# Designing a nanobody against an Ancylostoma SEA domain-containing protein

Target, a SEA domain-containing protein from Ancylostoma: MLRLLYLLFVARTVLSCAPGTGNDIATMTLRTNSHHSYSNPYYYTSRVEQEMRKLFRAHNINYDPNFVRITTRGENDKLVVTVQAYSVDCGRAPDFMSKLRRQIGDLIQSGHVSCSNGMEFNV

Starting nanobody, numbered sequentially rather than by an antibody scheme: QVQLVETGGGLVQPGGSLKLSCAASGSISNIPAVGWYRQAPGKQRELVATMFNDGSILSEDSVKGRFTISRDNAKNTVYLQMNSLKPEDTAVYYCNAKLGDGDYRDYWGQGTQVTVSS

Structure prediction before any mutation:
């Protein structure tokens, strides 16, 4: 009984944060420690994807790559990674994004999340 | 577009070794990232190892020291040498290539089964 209730609670929380389970679009902007001109963008997008998949796996969230787009750009000489997550519930995202920030903390200086529902926050 | 074909999977005892091959259509020297993922039954796909066109490697901590990714540009083939295999390494292993500029796309092979059991 207790293990079942715990699993149902975890699954509810996890599913409501997962891409493809909500109605919002979240954009996460990650400013890295690396110079744009000398960085391999594929390493950074792959590392961010790896850490997102680890976090999703740890929380039993399904990672559907059709709802996540990871790109890069240069900004003020730094490499910036942009993660767009489609069909999310932004109202339940802050705790998840804080955990993601800690997972990738060695890669980034700062992060900002902007949501289609008007919510914004730093991580 | 790139086509990827995996070979080399099979049944092996714990502590054994396998070498997986991924043959790519066209030159792999122009592909920014090529590597291996795996998926066990009931689990999500996870990175095993990826090699980038600058020679750098990204790999999962649980396989470091046991698995080695390499490539042969003349044969357009990427390899995964798997040593000291454990039952938890049992999975379908997929070759993956990442192409594009900034908004890359994943290309996947059909997978090869690796089973580690007594």
């Amino acid at each position: 009984m207790l293990r079942l209730l715990y699993l149902l609670f975890v699954a509810r929380t996890v599913l409501s944060c997962a891409p493809g389970t909500g109605n919002d679009i979240a954009t996460m902007t990650l400013r890295t420690n690396s110079h744009h001109s000398y960085s391999n963008p594929y390493y950074y997008t792959s590392r961010v994807e790896q850490e997102m998949r680890k976090l999703f796996r740890a929380h039993n969230i399904n990672y559907d790559p059709n709802f996540v787009r990871i790109t890069t750009r240069g900004e003020n000489d730094k490499l910036v990674v942009t993660v767009q997550a489609y069909s999310v519930d932004c109202g339940r995202a802050p705790d998840f994004m804080s955990k993601l920030r800690r997972q990738i903390g060695d890669l980034i200086q700062s992060g900002h999340v902007s949501c289609s529902n008007g919510m914004e926050f730093n991580v | 577009q790139v086509q990827l074909v995996e070979t080399g999977g099979g049944l092996v005892q714990p502590g054994g070794s396998l070498k997986l091959s991924c043959a790519a259509s066209g030159s792999i020297s122009n592909i920014p990232a090529v590597g291996w993922y795996r998926q066990a039954p009931g689990k999500q796909r996870e990175l095993v190892a990826t090699m980038f066109n600058d020679g750098s490697i990204l790999s999962e901590d649980s396989v470091k020291g046991r698995f080695t990714i390499s490539r042969d540009n003349a044969k357009n083939t990427v390899y995964l040498q798997m040593n000291s295999l454990k039952p938890e390494d049992t999975a379908v292993y997929y070759c993956n290539a990442k192409l594009g500029d900034g908004d890359y796309r994943d290309y996947w092979g059909q997978g090869t089964q690796v089973t580690v059991s007594s």

Nothing here comes from experiment; every structure and outcome is predicted.

## Variant 1

Q: The binder's Pro32 (CDR1) rests on target Tyr42. In CDR2, Leu58 lies against target Tyr43, Ser46, Arg47 and Gln50, and Ser59 grazes Gln50. Is Pro32Leu + Leu58Phe + Ser59Asn a predicted improvement or regression?

A: A large regression, with no reliable binding pose. The larger side chains may crowd the target helix, but their effects cannot be separated. The starting design remains the incumbent, the best so far.

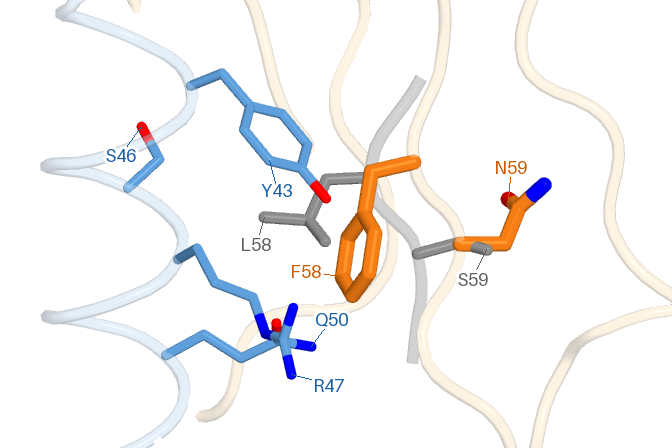
Leu58Phe and Ser59Asn overlaid on the earlier pose near target Tyr43, Ser46, Arg47 and Gln50, with old side chains gray, new ones orange and target residues blue. Only one of the repeated predictions is pictured each time, with dashes for its possible hydrogen bonds; only those that persist from model to model count as bonds in the text.

## Variant 2

Q: Pro32 and Gly100 (CDR3) both meet target Tyr42, the glycine through a backbone hydrogen bond. What happens to predicted binding with Pro32Arg + Gly100Ser?

A: It falls sharply, and the binder finds no convincing placement. A long, charged arginine may suit this aromatic contact poorly, or the loop may need glycine's flexibility.

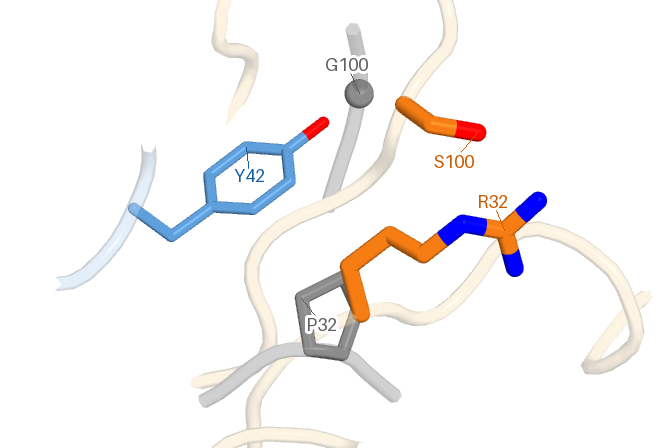
Pro32Arg and Gly100Ser beside target Tyr42.

## Variant 3

Q: How would binding shift with Gly100Ile alone, at that same backbone bond to target Tyr42?

A: It would likely weaken, and the pose is again uncertain. Glycine allows backbone angles that other residues resist, which could matter in both variants that replace it so far.

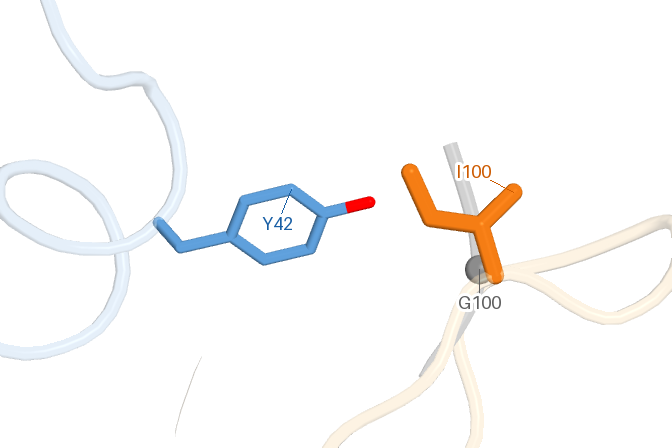
Gly100Ile overlaid on the earlier pose beside target Tyr42.

## Variant 4

Q: In CDR2, Phe52 contacts target Tyr42, Tyr43 and Ser46, and Asp54 hydrogen-bonds to target Asn40. Asp103 (CDR3) forms a salt bridge with target Arg69. Is Phe52Met + Asp54Thr + Asp103Gln a predicted gain or loss?

A: A large loss, leaving no trustworthy pose. An aromatic ring and two negative charges disappear together, and any of them could matter.

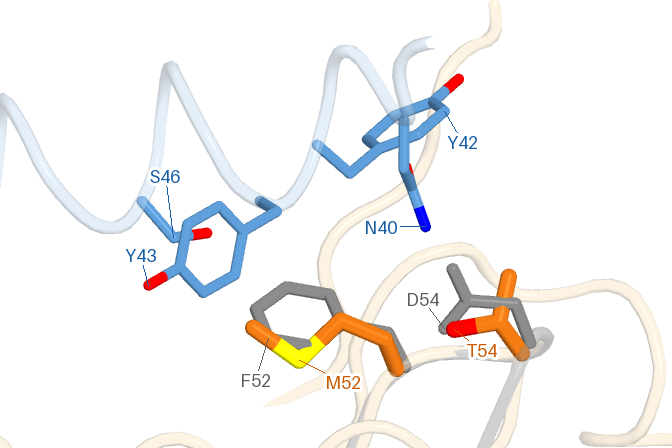
Phe52Met and Asp54Thr overlaid on the earlier pose near target Asn40, Tyr42, Tyr43 and Ser46.

## Variant 5

Q: Tyr104 (CDR3) leans on target Tyr42 and Thr45. What does Tyr104Ile do to predicted binding?

A: Binding increases, and this variant becomes the incumbent. Ile104 keeps both contacts, while new hydrogen bonds join binder Tyr37 to target Glu49 and the backbones of binder Gly102 and target Thr72. The smaller hydrophobic side chain perhaps lets the loop settle closer.

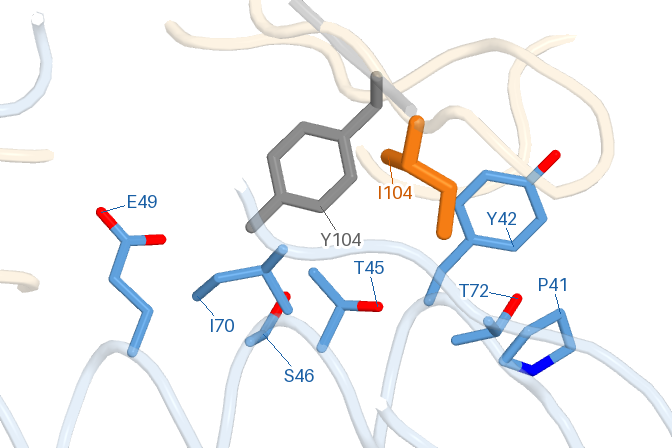
Tyr104Ile among target Pro41, Tyr42, Thr45, Glu49 and Thr72.

## Variant 6

Q: Pro32 touches target Tyr42, Phe52 meets target Tyr42, Tyr43 and Ser46, and Ser56 (CDR2) has no lasting contact. How would binding shift with Pro32Met + Phe52Tyr + Ser56Asn?

A: It would probably strengthen, so all three changes enter the incumbent. Met32 stays on Tyr42 and hydrogen-bonds through its backbone to target Asn40. Tyr52 contacts Asn40 and both tyrosines and hydrogen-bonds to Ser46, while Asn56 reaches Tyr43.

The pose shifts too. Binder Gln44 trades its contacts with target Ile61 and Asn62 for a hydrogen bond to Arg53. Binder Asp54 settles against Asn40 and binder Lys98 against Tyr42, while the Tyr37 bond to target Glu49 is lost. Fuller coverage around the target's tyrosines may explain the gain, though no single change can take the credit.

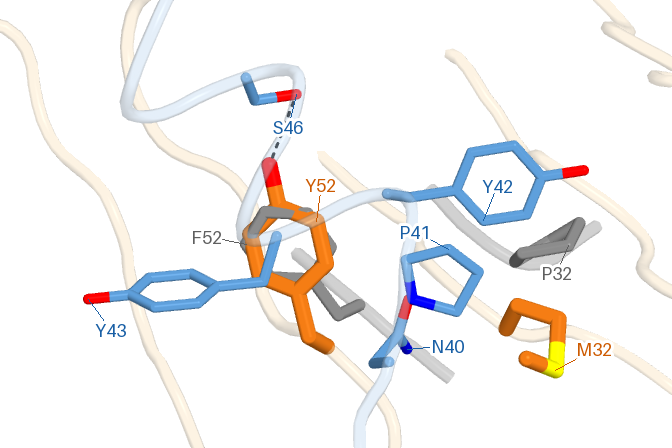
Phe52Tyr and Pro32Met with target Asn40, Tyr42, Tyr43 and Ser46.

## Variant 7

Q: Leu58 spans target Tyr43, Ser46, Arg47 and Gln50. Ile104 rests on target Tyr42, which Asp103 now only brushes. Is Leu58Phe + Asp103Ser + Ile104Tyr predicted to improve on the incumbent?

A: No, it is a regression. Phe58 keeps only Arg47 and Gln50, Ser103 has no stable contact, and Tyr104 scarcely reaches Tyr42. Binder Leu47 gains contact with Gln50, but Ser59 loses its backbone bond to it. The rings may fit less snugly than the aliphatic side chains they replace.

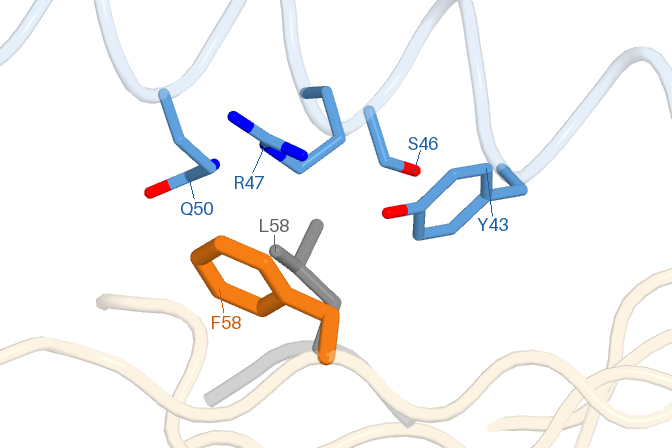
Leu58Phe beside target Tyr43, Ser46, Arg47 and Gln50.

## Variant 8

Q: Met32 and Tyr52 both engage target Asn40 and Tyr42, and Tyr52 also reaches Tyr43 and Ser46. What happens to predicted binding with Met32Val + Tyr52Gly?

A: It drops steeply, with no dependable pose. Shortening both side chains probably hollows out the contact around Tyr42.

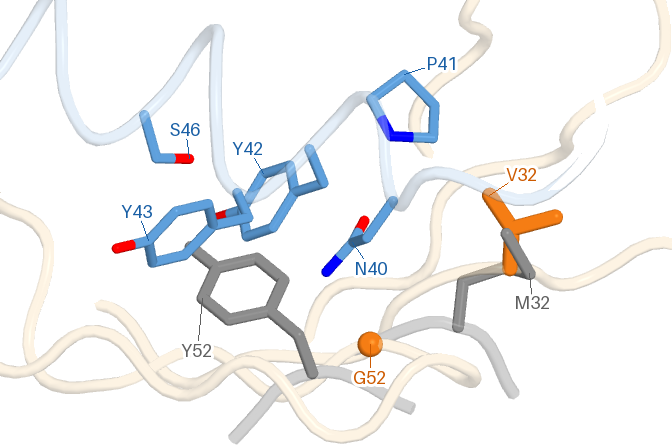
Tyr52Gly and Met32Val near target Asn40, Tyr42, Tyr43 and Ser46.

## Variant 9

Q: Asp103 makes only glancing contact with target Tyr42. How would binding shift with Asp103Glu?

A: It would probably not shift, and the incumbent stays. Glu103 keeps the charge and has no steady partner, suggesting a peripheral position in this pose.

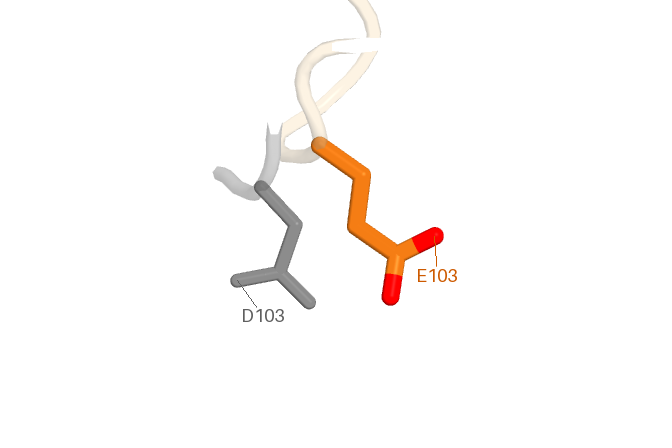
Asp103Glu, with no target residue close enough to draw.

## Variant 10

Q: Met32 and Tyr52 cover target Asn40 and Tyr42, and Ser59 makes a backbone hydrogen bond to target Gln50. Is Met32Phe + Tyr52Trp + Ser59Tyr a predicted improvement or regression?

A: A large regression, without a credible pose. Every side chain grows, so crowding is plausible, and tryptophan also lacks the hydroxyl that tyrosine offers target Ser46.

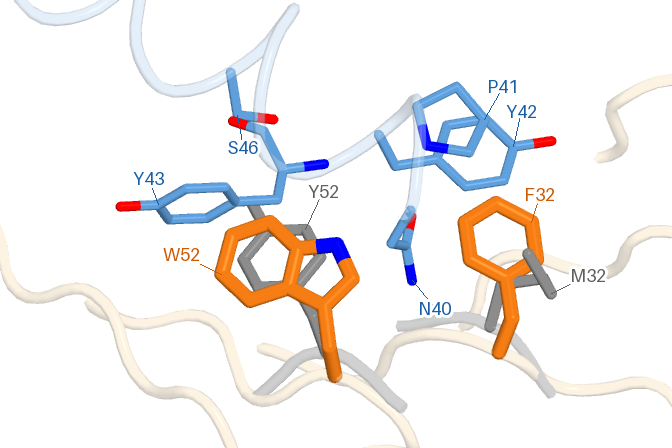
Tyr52Trp and Met32Phe overlaid on the earlier pose near target Asn40, Tyr42, Tyr43 and Ser46.

## Variant 11

Q: Tyr52 contacts target Asn40, Tyr42 and Tyr43 and hydrogen-bonds to Ser46. What does Tyr52Ala do to predicted binding?

A: Binding decreases greatly. Ala52 retains only Asn40, and binder Asp54 no longer nestles against that residue. This isolated change suggests that the tyrosine side chain anchors the interface.

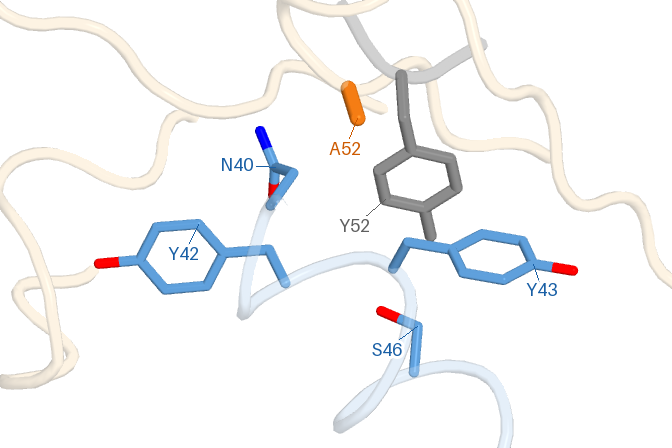
Tyr52Ala with target Asn40, Tyr42, Tyr43 and Ser46.

## Variant 12

Q: Leu58 lies along the target helix from Tyr43 to Gln50, and Gly100 now just skims target Tyr42. How would binding shift with Leu58Tyr + Gly100Arg?

A: It would likely weaken a great deal. Tyr58 gains a hydrogen bond to target Lys54 but leaves Tyr43 and Ser46, and Arg100 finds no partner. Binder Leu47 meets target Gln50, yet binder Ser59 loses its bond there, and Gln44 loses those to target Arg53 and Tyr63. The added bond apparently cannot offset these losses.

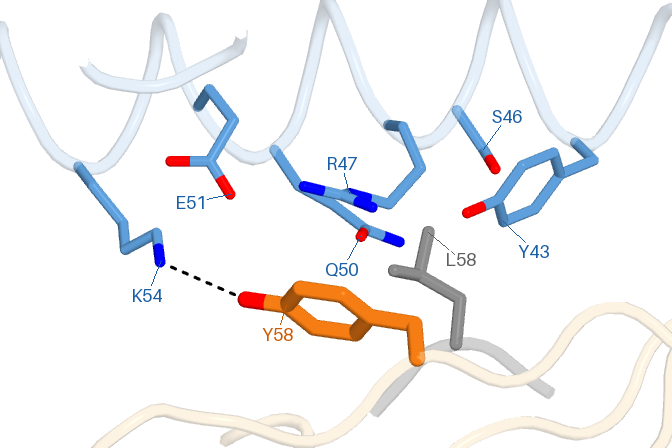
Leu58Tyr near target Tyr43, Ser46, Arg47, Gln50 and Lys54.

## Variant 13

Q: Is Leu58Tyr alone, replacing the leucine against target Tyr43, Ser46, Arg47 and Gln50, a predicted gain or loss?

A: A large loss, even with Gly100 intact. Like phenylalanine earlier, tyrosine keeps only Arg47 and Gln50, and binder Leu47 gains contact with Gln50 as Ser59 loses its bond. Branched leucine seems to fit this helical surface better than a flat ring.

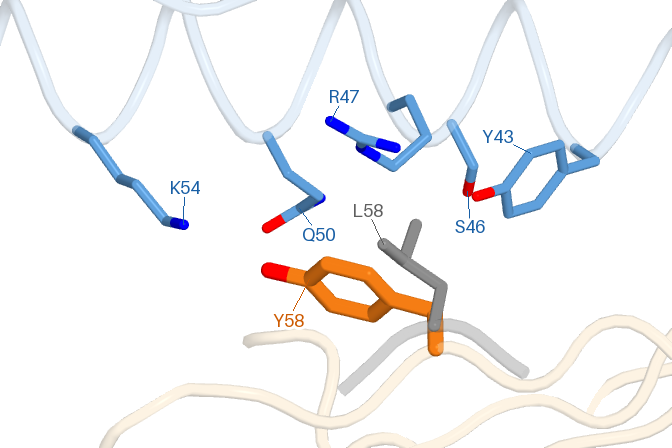
Leu58Tyr beside target Tyr43, Ser46, Arg47 and Gln50.

## Variant 14

Q: Asn56 sits against target Tyr43. What happens to predicted binding with Asn56Arg?

A: It decreases sharply, and the pose becomes unreliable. Arginine may be too long here, or its charge unwelcome on a helix rich in basic residues.

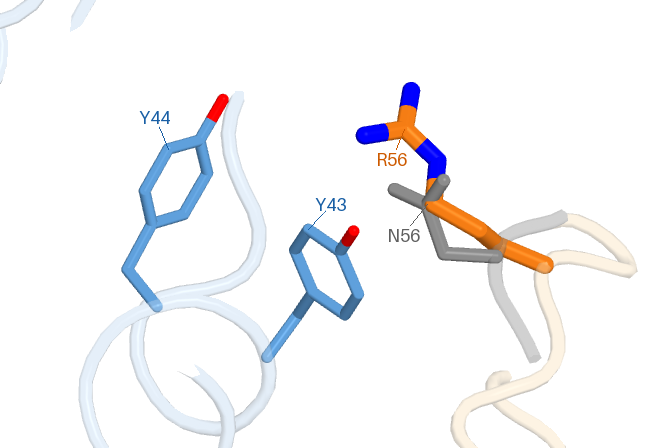
Asn56Arg overlaid on the earlier pose near target Tyr43 and Tyr44.

## Variant 15

Q: How would binding shift if that contact with target Tyr43 returned to its starting residue, through Asn56Ser?

A: It would likely weaken. Ser56 hardly reaches Tyr43, and binder Asp54 loses its close fit against target Asn40. Asparagine thus contributes in its own right, perhaps by being long enough to touch without crowding.

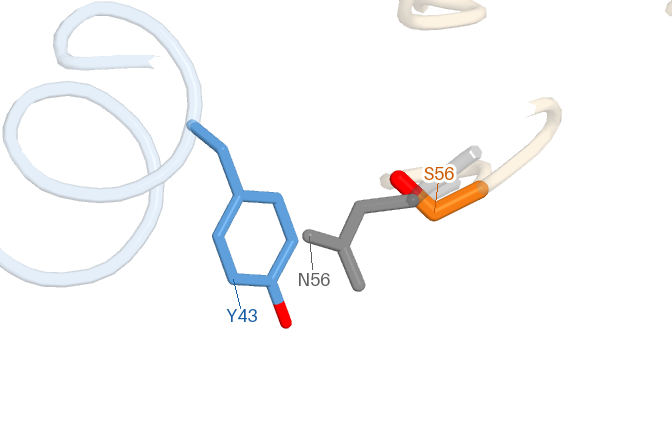
Asn56Ser beside target Tyr43.

## Variant 16

Q: Tyr52 sits among target Asn40, Tyr42, Tyr43 and Ser46, while Leu99 (CDR3) lightly touches Tyr42. Is Tyr52Lys + Leu99Ile a predicted improvement or regression?

A: A large regression, with no clear pose. Replacing the ring with a flexible, charged chain is the likelier cause, given the alanine result.

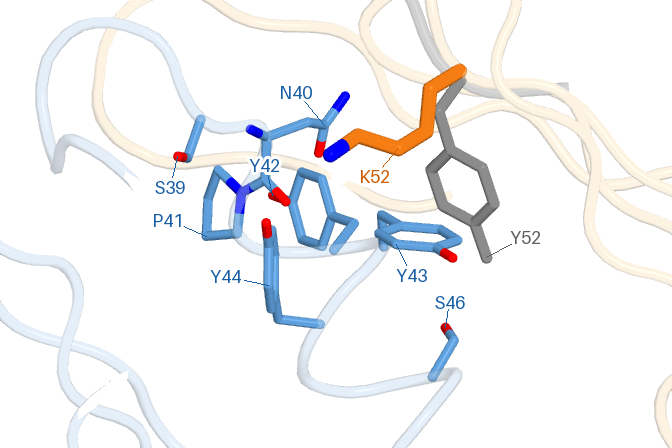
Tyr52Lys overlaid on the earlier pose near target Asn40, Tyr42, Tyr43 and Ser46.

## Variant 17

Q: Tyr52 contacts both target Tyr42 and Tyr43, Asn56 touches Tyr43, and Gly100 grazes Tyr42. What does Tyr52Asp + Asn56Ser + Gly100Asn do to predicted binding?

A: Binding falls heavily, and no firm pose emerges. Asn56Ser is already unfavorable alone, and aspartate probably cannot replace a ring against the tyrosines.

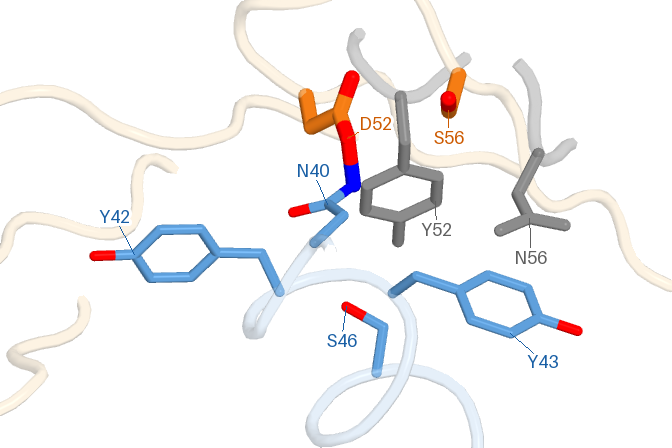
Tyr52Asp and Asn56Ser near target Asn40, Tyr42, Tyr43 and Ser46.

## Variant 18

Q: In CDR3, Leu99 brushes target Tyr42 and Asp101 has no steady contact. How would binding shift with Leu99Ile + Asp101Glu?

A: It would probably strengthen, making this the incumbent. Neither new residue holds a contact with the target, so the contacts do not explain the gain.

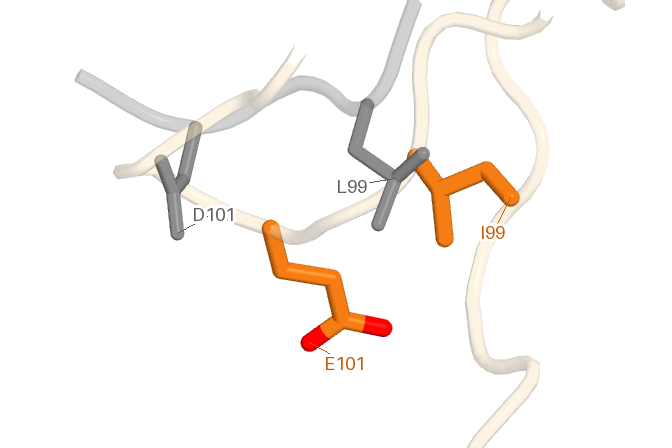
Leu99Ile and Asp101Glu, with no target residue close enough to draw.

## The best design

Variant 18 carries Pro32Met + Phe52Tyr + Ser56Asn + Leu99Ile + Asp101Glu + Tyr104Ile. It is predicted to bind far better than the start, with moderate confidence in the modelled interface.

Final sequence: QVQLVETGGGLVQPGGSLKLSCAASGSISNIMAVGWYRQAPGKQRELVATMYNDGNILSEDSVKGRFTISRDNAKNTVYLQMNSLKPEDTAVYYCNAKIGEGDIRDYWGQGTQVTVSS

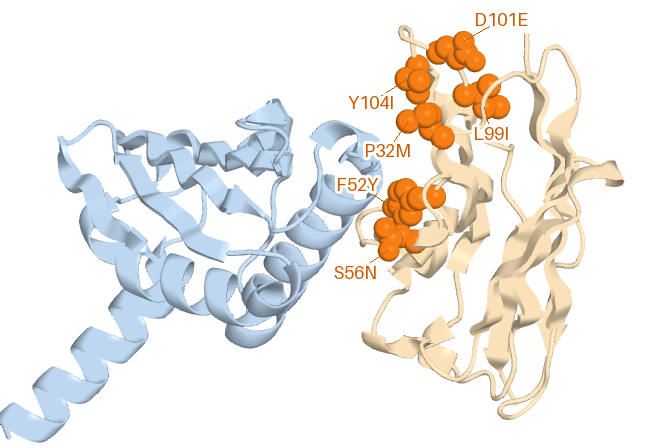
The final complex, with the target pale blue, the binder pale orange and side chains that differ from the start as orange spheres.

## What this target wants

The predictions favor close coverage of the target's helical Tyr42 and Tyr43 and the neighboring loop residue Asn40. On the binder, that means tyrosine at 52, offering a ring and a hydrogen bond to target Ser46, with branched leucine at 58 and compact, polar asparagine at 56. Hydrophobic Ile104 and Met32 meet Tyr42, as does Lys98, although methionine is never tested alone.

Polar contacts complete the modelled interface. Binder Asn53 and Asp54 hydrogen-bond to target Asn40, and the Ser59 backbone to Gln50. In the framework, Glu46 and Glu60 pair with target Arg57, Asp61 pairs with Lys54, and Gln44 bonds to Arg53 and the Tyr63 backbone. These framework residues are never varied, so their importance is inferred.

The predictions disfavor small or charged residues at 52, rings at 58, arginine or serine at 56, and enlarging several contact residues at once. Every variant replacing Gly100 also fares worse, though only isoleucine is tested alone.